Interviewer: The target is the DUF1905 domain-containing protein from an Actinomycetota bacterium, and the binder is an antibody Fv.
Target sequence: MPYEFKTKGELFEWRGPAPFYFVKVDPKTSALIKQRSRALSYGWGVLHVNGEISGIKFETALIPKDETYYFPIKNAVRQTLDLQLDDEVRIEFNLGKGIA
Starting heavy and light chains: VH: QVQLQQSDAELVKPGASVKISCKASGYTFTEYMDHWAKQKPEQGLEWIGYIVNFVGMTKYNEKFKGKATLTADKSSSTAYMQLNSLTSEDSAVYFCKRSPLPHWGQGTTLTVSS VL: DIQMTQSPASLSVSVGETVTITCRASENIDGDLAWYQQKQGKSPQLLVYAGSNLADGVPSRFSGSGSGTQYSLKINSLQSEDFGSYYCQHDGYNSGTFGGGTRLEIK

Predicted complex (target, then binder):
């Protein structure tokens, strides 16, 4: 399936109960996916996505924060691609859950 | 079916703490966030805060900072709200609400007896 | 935090009448506004999300409108089951604030 959306940003760490790793969605893409989520009968909140980084597929939920979405980068993806803090990560994705 | 099952009514003394639970069923808990709200008898809804269940990220209404603490337990699919230093002003019904695609818990009545 | 000012606080009307409830935000909320109906002793139920979208199963006599800081819920041809309380909520990135509520009563 072709991906409708893409974003890029620097990998950063957020320390909650444990460390988590994110990319901030760029403002233009954030506005587009918010508008699209409303068309899919979602209320405001976390936003389910399926996507790919450098050939590695994943499913996750974007987290609304700081007037945008934080895109979680799961440990398995980060470790497989050997991503480091401050690396530029390019992500292609669609809203919703992937094909089962 | 989607359900948010809250813990039973509580009767507590001033100065105590209470922990109200909100157990999710019928959906994947870690793919959502939960809001919490307070409602005194015959009064309106008051927003306490939210938690993003997967990561534990929270946002609080300033009025409830220090009063309420929101947590999420992924292994039991349960969100919690702890209320500290209880007074009669904390007597209310408390609701949890899933987001997006909202569903509400049934409410938990808290009575703080003088 | 964002303040939500809801009016009127109460309304006494007859079945068949049309009412409008308003909600004003202290700053632009870019359509991140929901409307809920609450019956006495019950949990609230979603009516409208994202300012103007009807939730599944909500009768078409309900409609939401507005943008920026000004939002309205309109109920055409009130039915007996529509009496109860109504709340707006800003459900956005930086708050979940509720309006003060509107009690809708039979005249």
């Amino acid at each position: 399936m072709p991906y409708e959306f893409k974003t890029k940003g620097e990998l950063f760490e957020w320390r909650g109960p444990a460390p988590f790793y994110f990319v901030k969605v760029d403002p233009k893409t954030s506005a587009l996916i918010k508008q699209r989520s409303r068309a899919l009968s979602y209320g405001w909140g976390v936003l389910h996505v399926n996507g790919e980084i450098s050939g590695i597929k994943f499913e996750t939920a974007l987290i609304p924060k700081d007037e945008t979405y934080y895109f979680p980068i799961k440990n398995a993806v980060r470790q497989t691609l050997d991503l480091q803090l401050d690396d530029e990560v390019r992500i292609e994705f669609n809203l919703g859950k992937g094909i089962a | 079916q989607v359900q948010l099952q809250q813990s039973d009514a509580e009767l507590v003394k001033p100065g105590a703490s209470v922990k109200i639970s909100c157990k999710a069923s019928g959906y994947t808990f870690t793919e959502y966030m939960d809001h919490w709200a307070k409602q005194k008898p015959e009064q309106g809804l008051e927003w306490i805060g939210y938690i993003v269940n997967f990561v534990g990220m929270t946002k609080y209404n300033e009025k409830f900072k220090g009063k309420a603490t929101l947590t999420a337990d992924k292994s039991s699919s349960t969100a919690y709200m702890q209320l500290n230093s209880l007074t009669s002003e904390d007597s209310a019904v408390y609701f949890c609400k899933r987001s997006p695609l909202p569903h509400w818990g049934q409410g938990t009545t808290l009575t703080v007896s003088s | 935090d964002i303040q939500m000012t809801q009016s009127p606080a109460s309304l006494s009307v007859s079945v068949g009448e049309t009412v409008t409830i308003t909600c004003r935000a202290s700053e632009n909320i870019d359509g991140d506004l929901a409307w809920y109906q609450q019956k006495q002793g019950k949990s609230p139920q979603l009516l409208v999300y994202a300012g103007s979208n009807l939730a599944d199963g909500v009768p078409s006599r309900f409609s939401g409108s507005g943008s920026g800081t000004q939002y309205s819920l309109k109920i055409n041809s009130l039915q007996s089951e529509d009496f109860g309380s109504y709340y707006c909520q800003h459900d956005g990135y930086n708050s979940g604030t509720f309006g003060g509520g509107t009690r809708l009563e039979i005249k």
Residues are numbered sequentially along each chain as shown.

Designer: Everything here, structures and binding outcomes alike, is computed by a model and not measured in a lab.

Interviewer: Could you kindly advise me whether heavy-chain M33Q weakens or strengthens the predicted grip of this binder on the target?

Designer: It weakens it, by the prediction. M33 sits in CDR-H1, where its long, greasy side chain packs against the target's W44, G45 and V46. Q33 gives up that packing for a side-chain hydrogen bond to the backbone of the target's V46. The light-chain D30 salt bridge with the target's K34 also disappears from the model. My inference is that one polar contact doesn't repay the lost hydrophobic packing. The starting design stays as the template.

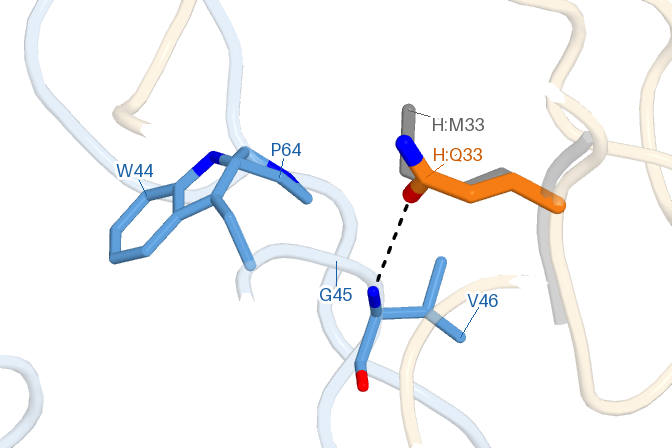
Heavy-chain M33Q, with the old side chain in gray, the new one in orange and target residues W44, G45, V46 and P64 in blue. Each close-up shows one of several predicted models, with close polar atoms joined by dashes; the text counts only contacts that most of the models share.

Interviewer: What happens to predicted binding if we go with heavy-chain L101I?

Designer: Nothing really; it's expected to be roughly unchanged. L101 is in CDR-H3 and packs on the target's Y42, and I101 does the same. Leucine and isoleucine are equally hydrophobic and the same size, differing only in where the side chain branches, which probably explains the tie. The mutation isn't carried forward.

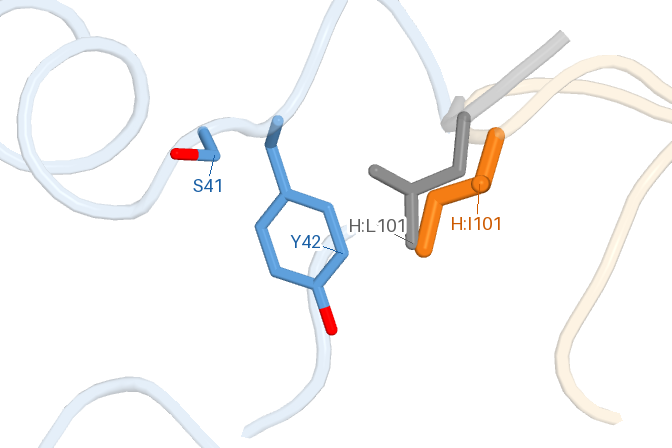
Heavy-chain L101I beside target residues S41 and Y42.

Interviewer: Real talk, is the pair heavy-chain E31Y/S99H bad news for binding?

Designer: No, good news: predicted binding rises. E31, in CDR-H1, starts with a salt bridge to the target's K97, packing on H48 and a hydrogen bond from its own backbone to H48. Y31 drops the salt bridge and the backbone bond, but its ring packs on the target's H48, T60 and A61. In CDR-H3, the S99 side chain hydrogen-bonds to the backbone of the target's W44; H99 keeps such a bond and adds packing on G43 and W44. The likely gain is broader aromatic contact, but the two mutations arrive together, so neither can claim the credit alone. Both go into the template.

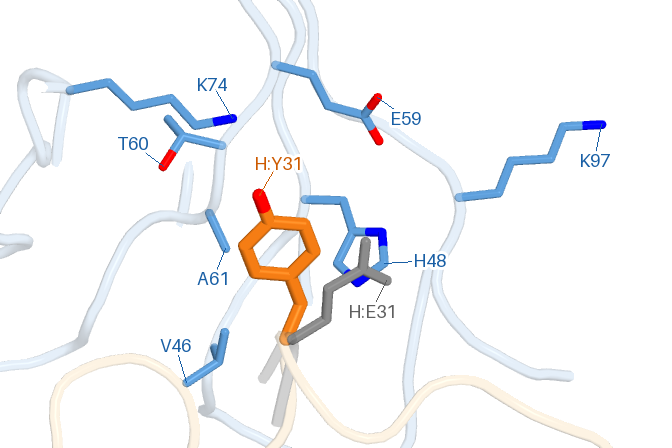
Heavy-chain E31Y, with target residues V46, H48, E59, T60, A61, K74 and K97.

Interviewer: Could you kindly advise me whether light-chain A55Y/D56N weakens or strengthens the modelled grip?

Designer: Weakens it, according to the model. Both positions are in CDR-L2. A55 only grazes the target's Y42, while D56 hydrogen-bonds to that same tyrosine. In the variant, neither Y55 nor N56 holds a lasting contact with the target. Some heavy-chain packing goes too, including Y31 on the target's T60. Losing the hydrogen bond to Y42 may be part of the cost, but nothing here separates the two mutations. The template keeps A55 and D56.

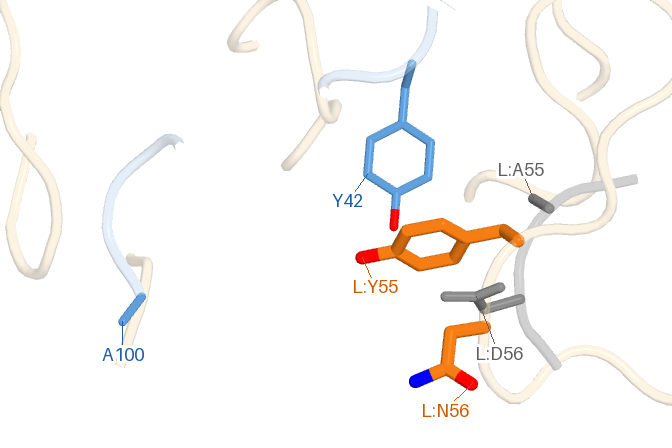
Light-chain A55Y/D56N, with target residues Y42 and A100.

Interviewer: What happens to predicted binding if we go with heavy-chain F29Y, which adds one hydroxyl to an aromatic ring?

Designer: It improves, in the model's estimate. F29 is in CDR-H1 and has no steady contact with the target. Y29 packs on the target's I99, near the end of its chain. Nearby contacts shift as well: M33 picks up packing on P64, while H99 trades its hydrogen bond to the W44 backbone and its packing on G43 for packing on G45. The new contact with I99 plausibly helps, though the reshuffling makes it hard to be sure. F29Y joins the template.

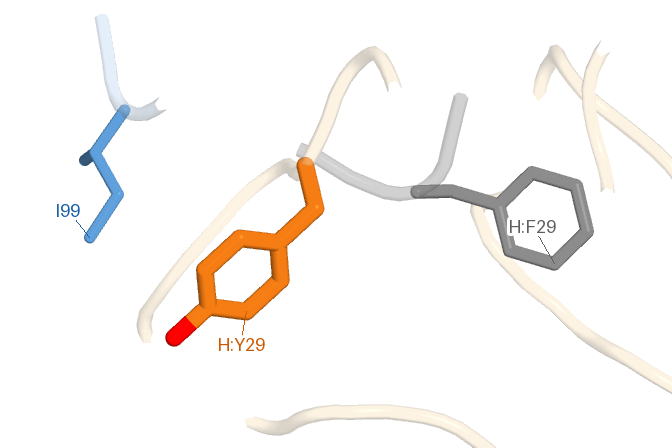
Heavy-chain F29Y beside target residue I99.

Interviewer: Real talk, is heavy-chain P100H bad news for binding?

Designer: No, it's neutral news: the predicted binding barely moves. At this stage P100, in CDR-H3, makes only light contact with the target's S41 and Y42. H100 is just as loosely placed, brushing Y42 and V46. Some packing appears elsewhere, such as V52 and F54 on the target's V46, without a predicted benefit. A side chain with so little contact probably has little to lose or gain. The template keeps P100.

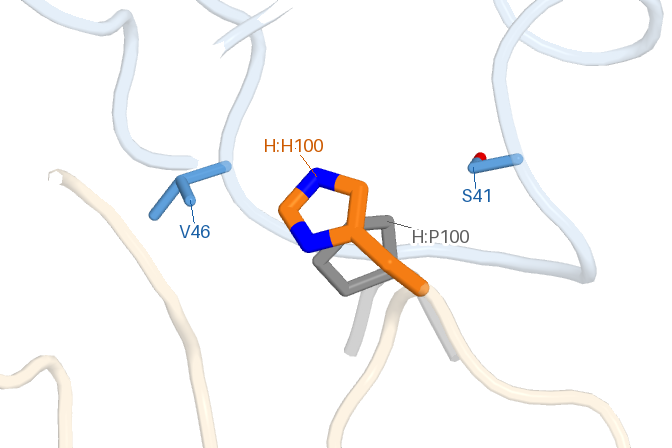
Heavy-chain P100H, with target residues S41 and V46.

Interviewer: Could you kindly advise me whether heavy-chain Y32N weakens or strengthens the expected grip?

Designer: Neither; the predicted grip is essentially unchanged. Y32, in CDR-H1, has only a fleeting contact with the target's V46, and the smaller, more polar N32 has much the same. Y29 loses its packing on I99 in this model, while F54 gains packing on V46. With so little resting on the side chain at 32, a large change in size probably matters little. Y32 stays.

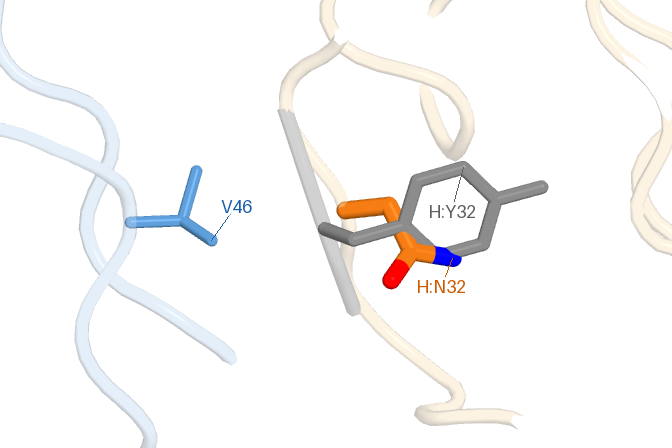
Heavy-chain Y32N beside target residue V46.

Interviewer: What happens to predicted binding if we go with light-chain D32E, the same charge on a longer side chain?

Designer: Nothing really; the model calls it roughly even. D32, in CDR-L1, forms a salt bridge with the target's K34, and also hydrogen-bonds to and packs on W44. E32 keeps the salt bridge and packs on K34, but lets go of W44. The inference is that the retained negative charge opposite a lysine is what keeps the variant level. The template keeps D32.

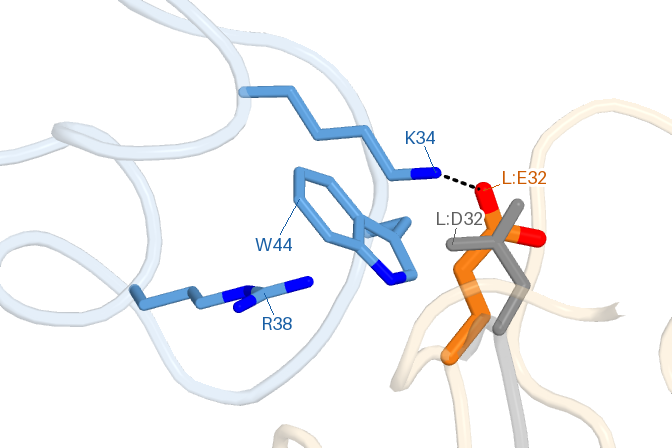
Light-chain D32E, with target residues K34, R38 and W44.

Interviewer: Real talk, is the pair heavy-chain Y27W/G56L bad news for binding?

Designer: No, neutral news again, as far as the model can tell. Y27, in CDR-H1, just touches the target's I99, and W27 packs on A100 instead. G56, in CDR-H2, skims W14 and P17, and L56 packs on P17. Against those gains, V55 loses its packing on the target's W14 and light-chain D30 loses its salt bridge with K34. The gains and losses may cancel, and the two mutations can't be judged separately. Neither is carried forward.

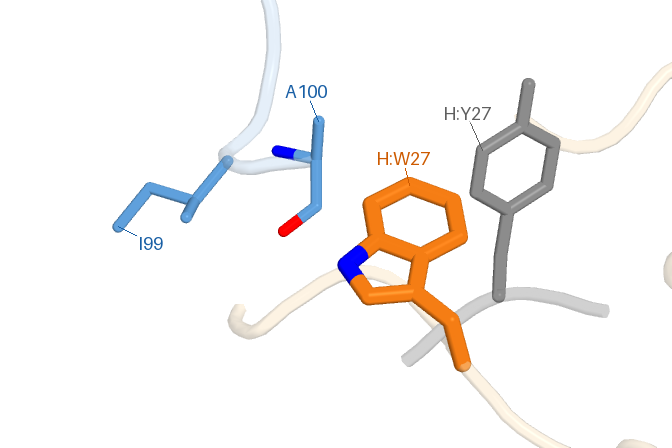
Heavy-chain Y27W, with target residues I99 and A100.

Interviewer: Could you kindly advise me whether light-chain N53I weakens or strengthens the predicted grip?

Designer: Neither, by the prediction. N53, in CDR-L2, hardly meets the target's R38, whereas I53 packs against it. Meanwhile, heavy-chain M33 loses its packing on V46. Isoleucine can't hydrogen-bond through its side chain or offset the arginine's charge, so the extra contact is probably worth little. N53 remains in the template.

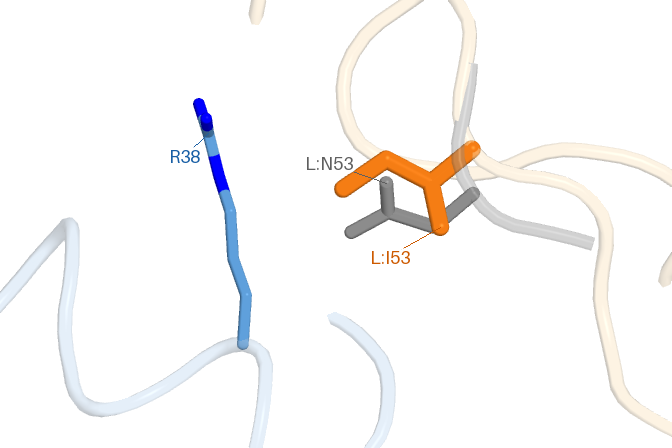
Light-chain N53I beside target residue R38.

Interviewer: What happens to predicted binding if we go with heavy-chain Y50F, which removes a hydroxyl?

Designer: It's expected to stay about where it was. Y50, in CDR-H2, has a slight contact with the target's P64, and F50 has no steady contact at all. The likely reading is that the hydroxyl wasn't contributing much to the interface. The template keeps Y50.

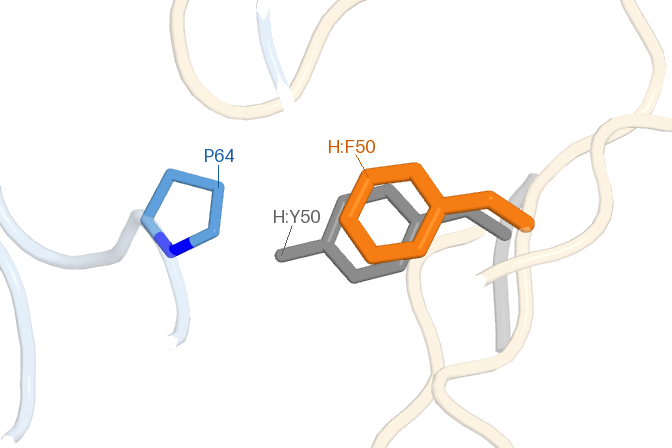
Heavy-chain Y50F beside target residue P64.

Interviewer: Real talk, is light-chain D91V bad news for binding? It swaps a charged side chain for a hydrophobic one.

Designer: No, good news: the model predicts stronger binding. The contacts don't explain why. D91, in CDR-L3, only brushes the target's G43 and W44, and V91 only brushes W44. Elsewhere the model even loses packing, from M33 on V46 and P64 and from M57 on F22. One tentative inference is that a charge with no partner is unfavorable beside a tryptophan, and valine removes it. D91V joins the template.

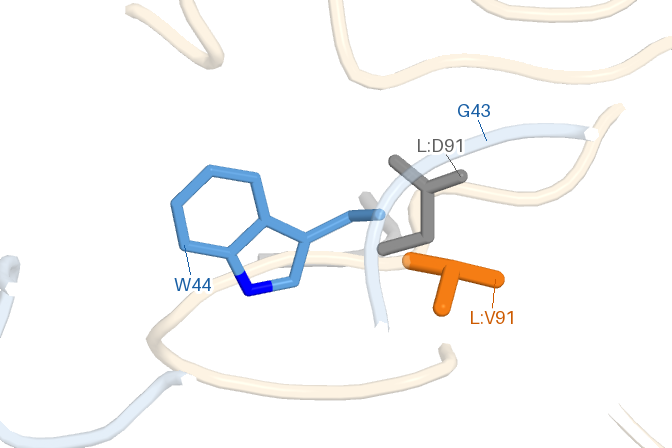
Light-chain D91V, with target residues G43 and W44.

Interviewer: Could you kindly advise me whether heavy-chain H99N/P100S weakens or strengthens the modelled grip?

Designer: Neither; the predicted grip is about the same. In the current template, the H99 side chain hydrogen-bonds to the backbone of the target's G43 and packs on W44, G45 and V46. N99 gives up that packing and hydrogen-bonds to the backbone of V46 instead. P100 and S100 both make only marginal contact. Gains elsewhere, such as M33 on P64 and M57 on F22, may offset the losses, which include the light-chain D56 hydrogen bond to Y42. The template keeps H99 and P100.

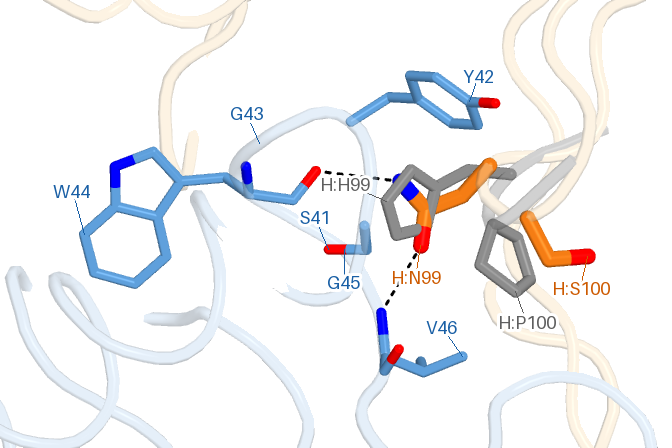
Heavy-chain H99N/P100S, with target residues S41, Y42, G43, W44, G45 and V46.

Interviewer: What happens to predicted binding if we go with light-chain D32Y, at the position where we tried glutamate?

Designer: Binding gets weaker, the model predicts. D32 has its salt bridge with the target's K34, and Y32 merely grazes K34 and G43. The neighboring D30 loses its own salt bridge with K34 too. Tyrosine carries no negative charge to pair with the lysine, which fits both results here: glutamate holds level and tyrosine falls behind. D32 stays.

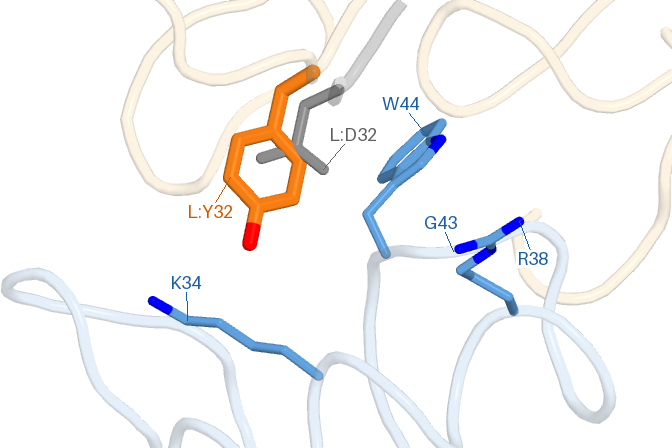
Light-chain D32Y, with target residues K34, R38, G43 and W44.

Interviewer: Real talk, is heavy-chain V55I bad news for binding? It's only one extra carbon.

Designer: Yes, predicted binding suffers. V55, in CDR-H2, packs on the target's W14, F20 and I63. I55 keeps F20 and I63 and reaches F22, but loses W14. Both side chains are hydrophobic, so the inference is that size matters here and the slightly bulkier one fits less well. V55 stays.

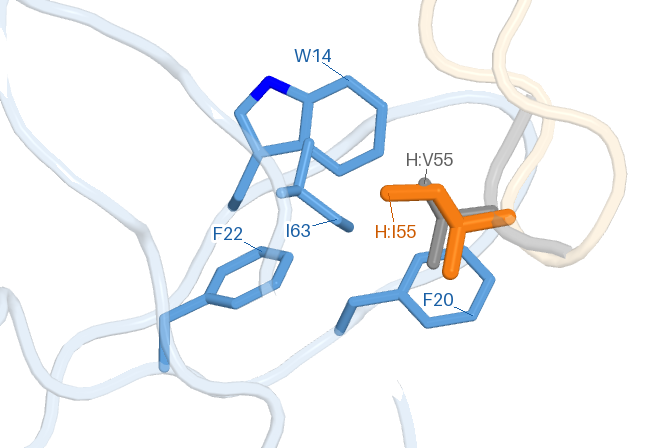
Heavy-chain V55I, with target residues W14, F20, F22 and I63.

Interviewer: Could you kindly advise me whether heavy-chain V52W weakens or strengthens the predicted grip?

Designer: Weakens it, and by a large margin in the model. V52, also in CDR-H2, packs on the target's I63. W52 touches more, adding V46 and P64, yet M33 and H99 both lose their packing on G45, and light-chain Y49 loses its hydrogen bond to the R38 backbone. Probably the much larger side chain disturbs the contacts around it. The template keeps V52.

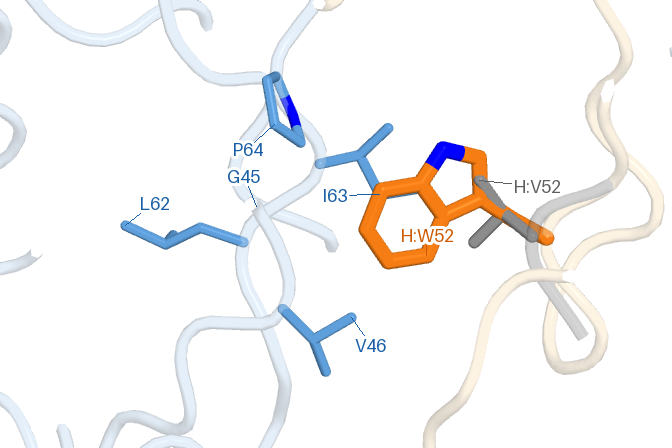
Heavy-chain V52W, with target residues G45, V46, L62, I63 and P64.

Interviewer: So which design comes out best?

Designer: The template with heavy-chain F29Y, E31Y and S99H plus light-chain D91V. It's predicted to bind far better than the starting design, though whether it truly binds is unknown.
Best design, heavy and light chains: VH: QVQLQQSDAELVKPGASVKISCKASGYTYTYYMDHWAKQKPEQGLEWIGYIVNFVGMTKYNEKFKGKATLTADKSSSTAYMQLNSLTSEDSAVYFCKRHPLPHWGQGTTLTVSS VL: DIQMTQSPASLSVSVGETVTITCRASENIDGDLAWYQQKQGKSPQLLVYAGSNLADGVPSRFSGSGSGTQYSLKINSLQSEDFGSYYCQHVGYNSGTFGGGTRLEIK

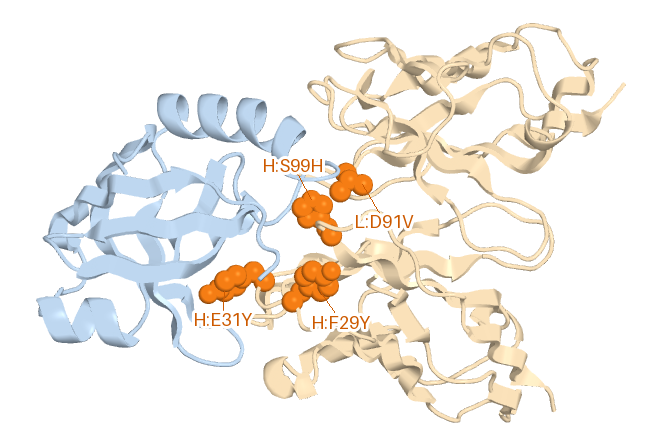
The whole modelled complex, with the target in pale blue, the binder in pale orange and the side chains that differ from the start as orange spheres.

Interviewer: What does this target want from a binder?

Designer: The predictions favor a heavy chain that covers the target's hydrophobic strands with side chains of the right size. In CDR-H2, keep valine at 52 and 55, against the target's I63, W14 and F20; tryptophan at 52 and isoleucine at 55 both cost predicted binding. F54 and M57 pack there too, but are untested. In CDR-H1, keep a hydrophobic residue at 33 and avoid glutamine. Tyrosine is favored over phenylalanine at 29, by the target's I99. Tyrosine at 31 reaches H48, T60 and A61, but its benefit is known only alongside histidine at 99.

On the light chain, keep a negative charge at 32 to face the target's K34: aspartate or glutamate, not tyrosine. D30 also pairs with K34, though it's never varied. Valine is favored over aspartate at 91, for reasons the contacts leave open. A55 and D56 are best left alone, since changing them together hurts and the culprit is unclear.

Heavy-chain 32, 50 and 101 and light-chain 53 look tolerant of the single swaps tried, as does heavy-chain 100 with histidine. The broader lesson is that added contacts don't guarantee better predicted binding: V52W gains some and still does far worse.